# Minibinder substitutions against the DUF4154 domain-containing protein of Beggiatoa leptomitoformis

Target sequence: MLLVLHKHYFSILLLCLSYTNMLYAGDLSLSESQLKAMYLFRYSSFIEWTTEALTTNTFKICVFGENPFGKSLDLAVANETVNGLPIEALYINQQKNILGCHILFIAKSESAELDSILTLIQHSPILTVSDIKDFIHLGGMIEFYIRDNKVRFFINPDLSKGVGLRIDANLLRVGDIVTP

Starting binder sequence: RDRLLDFFPPDEFRRFLLKAKDYTDPEEAAEFVLAVKEFVEESEGGGDDDDVKELEKELDKVLEKIEKKLKK

Folding the sequences together gives this model.
Amino acid sequence: MLLVLHKHYFSILLLCLSYTNMLYAGDLSLSESQLKAMYLFRYSSFIEWTTEALTTNTFKICVFGENPFGKSLDLAVANETVNGLPIEALYINQQKNILGCHILFIAKSESAELDSILTLIQHSPILTVSDIKDFIHLGGMIEFYIRDNKVRFFINPDLSKGVGLRIDANLLRVGDIVTP
Amino acid sequence: RDRLLDFFPPDEFRRFLLKAKDYTDPEEAAEFVLAVKEFVEESEGGGDDDDVKELEKELDKVLEKIEKKLKK
Repeated sequence: MLLVLHKHYFSILLLCLSYTNMLYAGDLSLSESQLKAMYLFRYSSFIEWTTEALTTNTFKICVFGENPFGKSLDLAVANETVNGLPIEALYINQQKNILGCHILFIAKSESAELDSILTLIQHSPILTVSDIKDFIHLGGMIEFYIRDNKVRFFINPDLSKGVGLRIDANLLRVGDIVTP
Repeated sequence: RDRLLDFFPPDEFRRFLLKAKDYTDPEEAAEFVLAVKEFVEESEGGGDDDDVKELEKELDKVLEKIEKKLKK
């Protein structure tokens, strides 16, 4: 009885380990991407947007550029709400479409355009998140990084507060606070 | 570790796991659940938290169900 379950778990585990090893050629592993997607969803529960920003039909978590999450972000937000709004994952490639977002993840593919992106939304109540190196020092609000094989993040609460975002103390306890 | 479970309580992981069982791509669902399992195992402090122990049992059950979908 248990031998059948053990054999099948072992096969699934080996497949997943093979995929993560094959994808480990860069800075991003598959499991790390999936954890980052879970963090993007969780930020919606620990940050308050302005009342004006929440007059939309959905709460929008946007990915700008090449999507690194596969379907993990879709899974994380499926059937979820924040402040009574359904959460919508959007995958966008044009800068004009970022102004409607509540959370904006800026993919590494957009590194060359980062300054124009951040300038466009610098006064908007949009939480900016990225794993672009030094994002927090380049005007970003949350930068993912890896330490001890764990996904961690820097957070700039002063910048976030400056656009009207209120960050819960429990999120600040998890992140590494930076004031560039 | 305890700070991370305040941010990611077991009920949130359970919600993710339930969605993963219903996803149409079982290979991606398995990868997601295994990433959650790795995260929970690395975040587990001393094993005296009953909520974490229950979540680990639920992770194993969800992996078993996804495995059945992989046969189809």

Nothing was measured in the laboratory: all structures were computed, and each effect was judged from a prediction of the interface.

## Binder helices 1 and 3 and the first loop

D6->E left predicted affinity essentially unchanged from the starting design, which remained the reference, the best design so far. On binder helix 1, either acid formed a salt bridge with target R173. The binder shifted, apparently accommodating the extra methylene without gain.

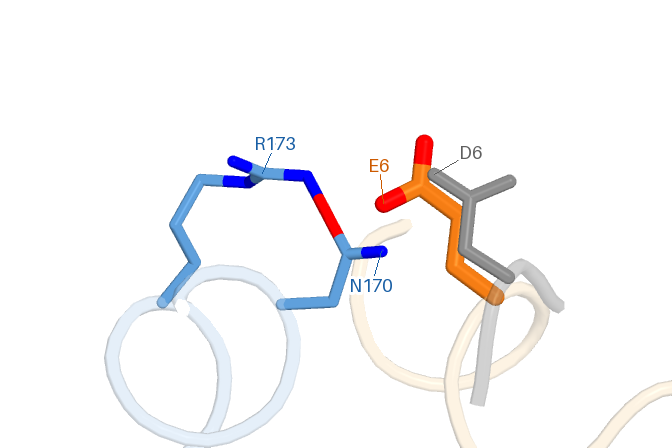
Binder substitution D6->E with target N170 and R173, showing the old side chain in gray, the new one in orange and target residues in blue. Throughout, dashed lines are the polar contacts of just the one model drawn; only those that persist from model to model count as bonds in the text.

F8->E + L70->M was predicted to diminish binding greatly and was discarded. The mutant could not be placed reliably on the target. Binder F8, in the loop after helix 1, had rested against target M38, Y39 and R42, whereas L70 on helix 4 had no consistent contact. Putting a charge into that largely nonpolar patch was the likelier cause, although it was not tested alone.

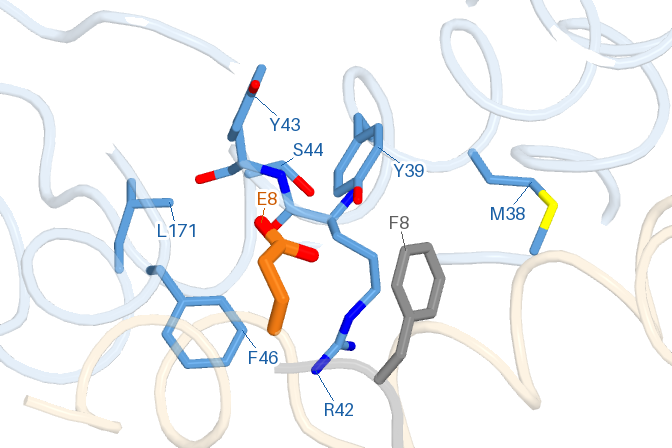
F8->E, with the mutant overlaid on the earlier design's pose, near target M38, Y39, R42 and F46.

The mutant F39->I + E67->Y ranked level with the reference and was not retained. Isoleucine on binder helix 3 met target L35 as phenylalanine had, suggesting that a ring was unnecessary, and position 67 on helix 4 stayed off the interface. Binder E42 gained a salt bridge to target K150, while binder F32 lost target S72 and L75.

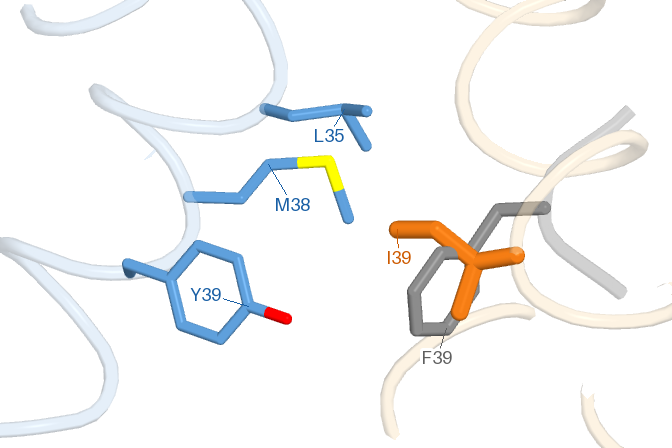
F39->I beside target L35, M38 and Y39.

D6->E + E31->S also made no appreciable difference to predicted binding, so the reference stood. In a shifted pose, binder E6 only grazed target R173, and S31 on helix 3 settled against target L30, which the glutamate had merely brushed. The salt bridge at position 6 thus appeared dispensable.

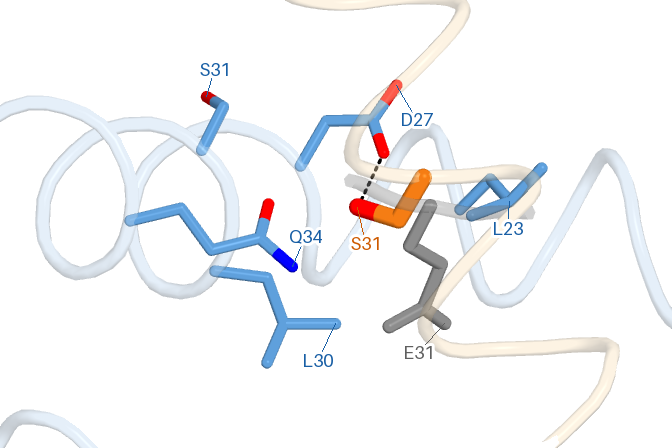
E31->S, with the old binder overlaid on the new pose, near target L30, S31 and Q34.

F7->I + F39->L was predicted to boost binding, and this mutant became the reference. On helix 1, binder I7 kept the contacts with target Y39, F46, L171 and V174 and the backbone hydrogen bond to R42, gave up packing against R42 and Y43, and added N170. Binder L39 reached target M38 as well as L35. The smaller aliphatic side chains may have let the binder, which shifted, sit more snugly, but their contributions could not be separated.

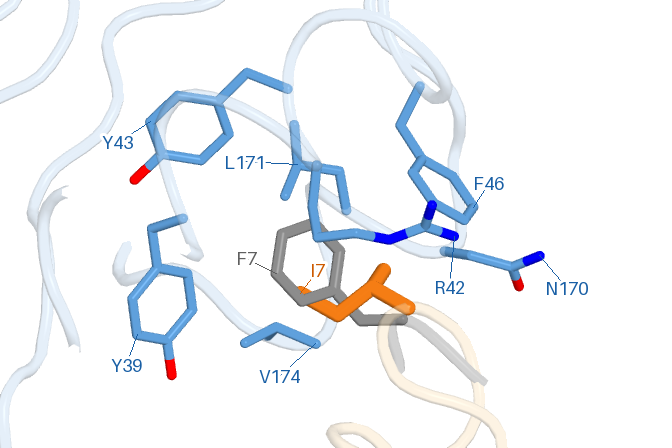
F7->I among target Y39, R42, Y43, F46, N170, L171 and V174.

## The target-facing side of helix 3 and its partners

With F32->W, predicted affinity increased greatly, and the substitution was carried forward. Binder F32, on helix 3, had lain against target M38, S72 and L75. Tryptophan kept all three and extended to Q34 and A76. The larger indole probably filled the space between these two target helices more completely, outweighing a few contacts lost elsewhere along binder helix 3.

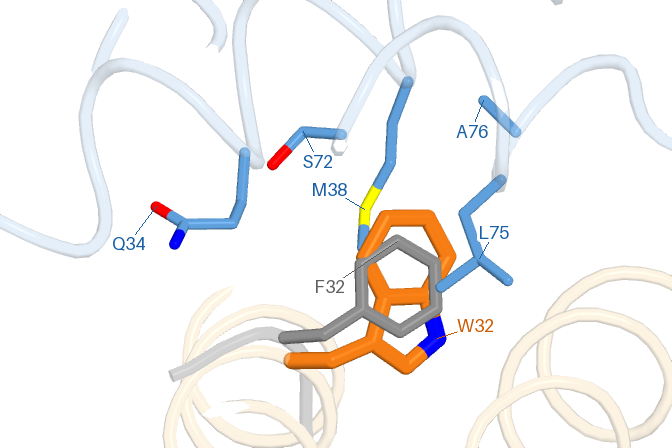
F32->W with target Q34, M38, S72, L75 and A76.

L4->M + E38->D scored below the new reference and was dropped. Binder L4 on helix 1 had leaned on target Y39, but the more flexible methionine made only glancing contact. On helix 3, the shorter D38 exchanged a hydrogen bond to target S31 for contacts with L28 and L35. Either loss could have contributed.

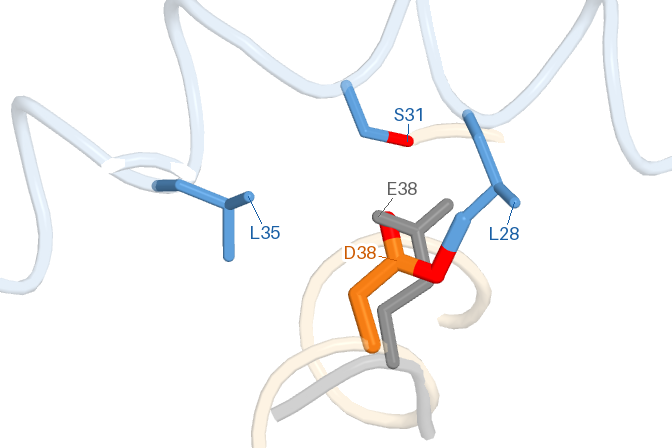
E38->D near target L28, S31 and L35.

I7->F + E12->Q was predicted to bind about as well as the reference and was not adopted. The restored binder F7 regained packing against target R42 and Y43 but left N170. On helix 2, Q12 replaced the salt bridge to target R42 with a hydrogen bond, reached F41 and removed a negative charge from beside target E80. These trades may have balanced, and position 7 seemed to accept either hydrophobic residue.

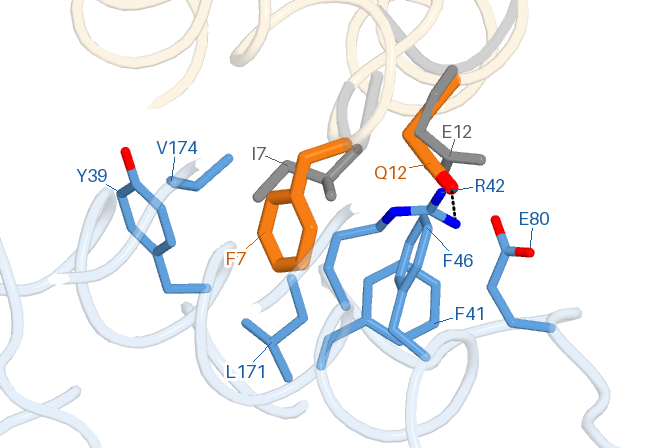
I7->F + E12->Q with target Y39, F41, R42, F46, E80, L171 and V174.

For I7->F + A35->D, predicted affinity decreased sharply, and the mutant was rejected. No dependable binding arrangement emerged. Binder A35 on helix 3 had sat against target Q34 and L35, where a carboxylate would probably be crowded and poorly hydrated. Because F7 had been tolerated in the preceding mutant, the aspartate was the main suspect.

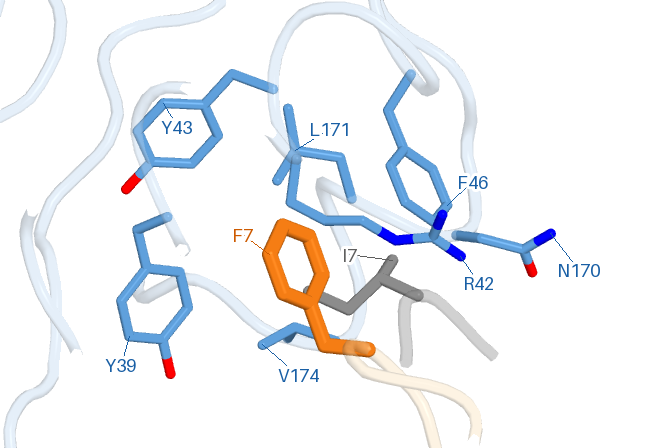
I7->F with target Y39, R42, Y43, F46, L171 and V174.

I7->F + A35->V ranked far lower than the reference and was likewise set aside. Binder F7 made its familiar contacts, and V35 added target S31 to Q34 and L35, so the contacts alone did not explain the decline. Valine is bulkier than alanine and less suited to a helix. Together with the aspartate result, this suggested that position 35 needed a small, helix-favoring residue.

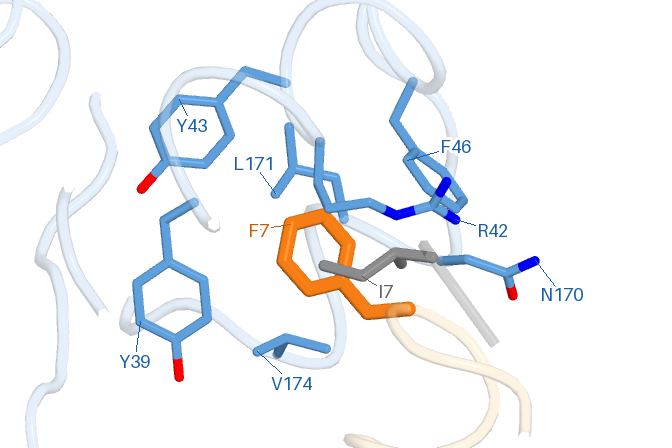
I7->F beside target Y39, R42, F46, N170, L171 and V174.

R3->M + E38->S scored on a par with the reference, which was kept. At the start of binder helix 1, methionine skimmed target V174 just as arginine had. Binder S38 lost the hydrogen bond to target S31 and only brushed L35, while binder E31 gained a hydrogen bond to target Q34. Neither original side chain appeared essential.

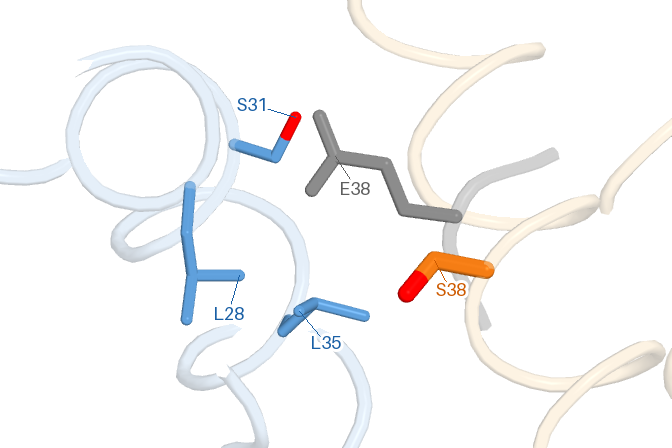
E38->S near target L28, S31 and L35.

## Helix 2 and the interface rim

R3->P + F16->L was predicted to bind better, and both substitutions entered the reference. Binder P3 rested on target R173, whereas the arginine had only a marginal contact with V174. Proline is often well accommodated in a helix's first turn and may have steadied it. On helix 2, L16 met the same target residues as phenylalanine, M38 and F41, so any benefit there was not evident from the contacts. Neither substitution was tested alone.

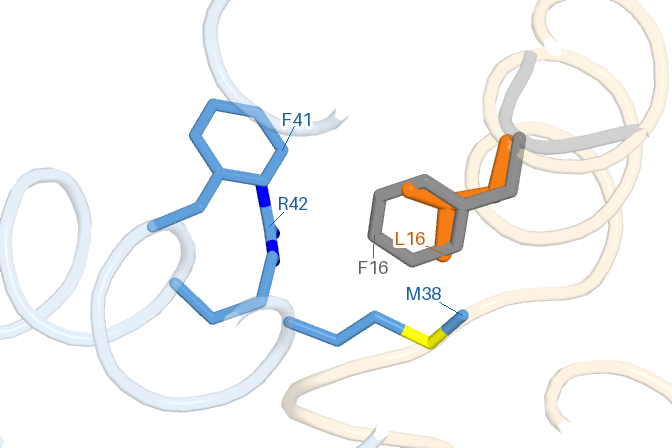
F16->L with target M38, F41 and R42.

E12->D + E28->W scored far below this reference and was abandoned. Binder D12 retained the salt bridge to target R42 but no longer packed against it. On helix 3, W28 gave up the salt bridge to target K71 and lay against S72 and L75, which binder W32 already used. Binder I7, L16 and A35 lost target Y39, F41 and Q34, respectively. A second indole may have disturbed the fit, although the shorter acid could also have contributed.

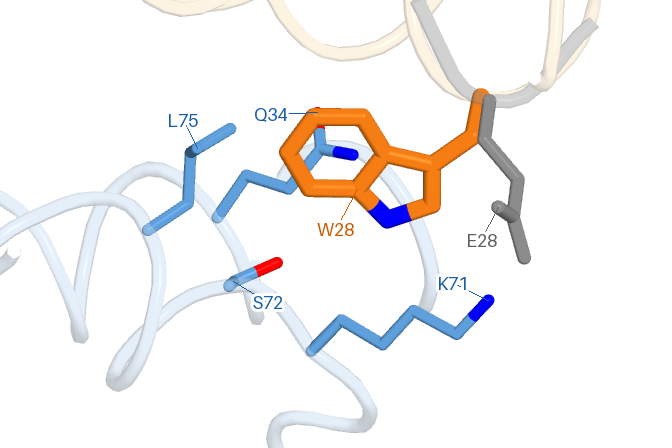
E28->W near target Q34, K71, S72 and L75.

Predicted affinity held steady with D22->E + Y23->F, and neither substitution was kept. The longer binder E22, at the end of helix 2, made firmer contact with target L75. In the following loop, F23 retained L75 but lost target K71. These modest exchanges suggested that the tyrosine hydroxyl mattered little.

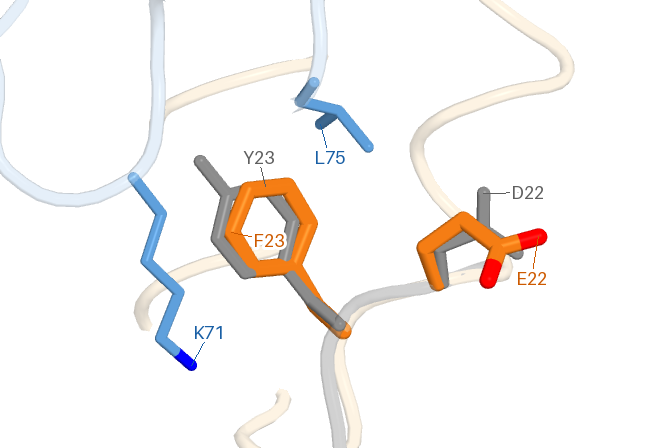
D22->E + Y23->F, with the old binder overlaid on the new pose, beside target K71 and L75.

E38->D alone ranked alongside the reference and did not replace it. Binder D38 preserved the hydrogen bond to target S31 while losing contact with L28. This tolerance pointed to L4->M as the likelier liability in the earlier pair, although the reference had since changed.

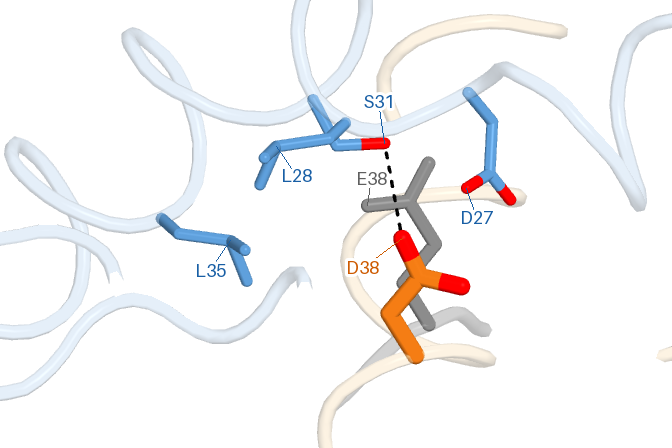
E38->D with target D27, L28, S31 and L35.

E12->V + E31->S was predicted neither to boost nor to diminish binding and was not carried forward. Binder V12 still packed against target R42, losing both the salt bridge and the unfavorable proximity of like charges at target E80. Binder S31 touched target L30 and formed hydrogen bonds to Q34 and the backbone of target S31. Binder E28 also lost its salt bridge to target K71, suggesting that these ion pairs were replaceable.

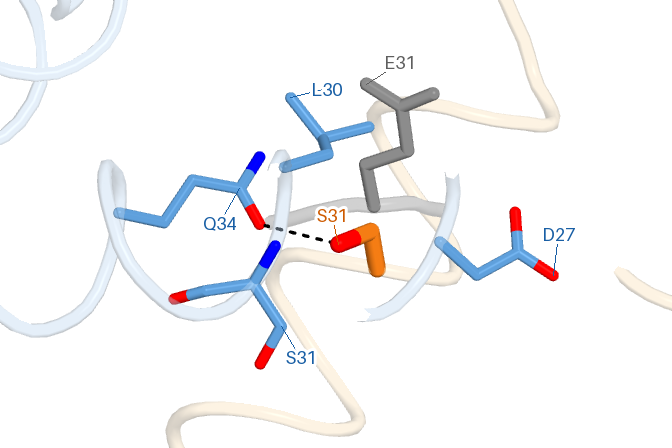
E31->S beside target D27, L30, S31 and Q34.

## Preferences of the target surface

The best design overall carried R3->P + F7->I + F16->L + F32->W + F39->L. It ranked far higher than the starting design, and its interface was predicted with confidence.

Final binder sequence: RDPLLDIFPPDEFRRLLLKAKDYTDPEEAAEWVLAVKELVEESEGGGDDDDVKELEKELDKVLEKIEKKLKK

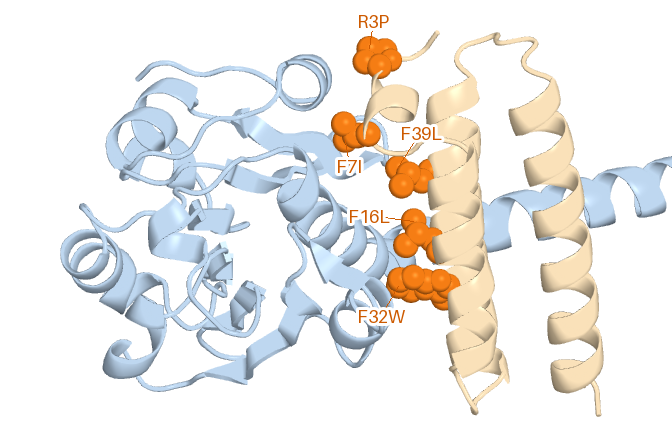
The final complex, with the target in pale blue, the binder in pale orange and side chains that differ from the start as orange spheres.

The predictions favored a well-fitted hydrophobic interface around target M38 and Y39. The clearest preference was for tryptophan at binder position 32, spanning target Q34, M38, S72, L75 and A76. The other preferences were inferred mostly from paired substitutions. Binder position 7 suited isoleucine or phenylalanine against target Y39, F46, L171 and V174, supported by L4 and F8. Leucines at 16 and 39 covered target M38, F41 and L35, proline at 3 met target R173, and position 35 favored alanine.

Polar positions at the rim were more permissive: binder 6, 12, 22, 31 and 38 each accepted alternatives without predicted gain. Binder R15 and K19 paired with target E80, but were never varied. The predictions argued against an acid at binder position 8 or 35 and against added bulk at 35. They also disfavored methionine at 4 and tryptophan at 28, the latter tested only with aspartate at 12. Additional contacts helped little unless the side chain appeared to fit the available space.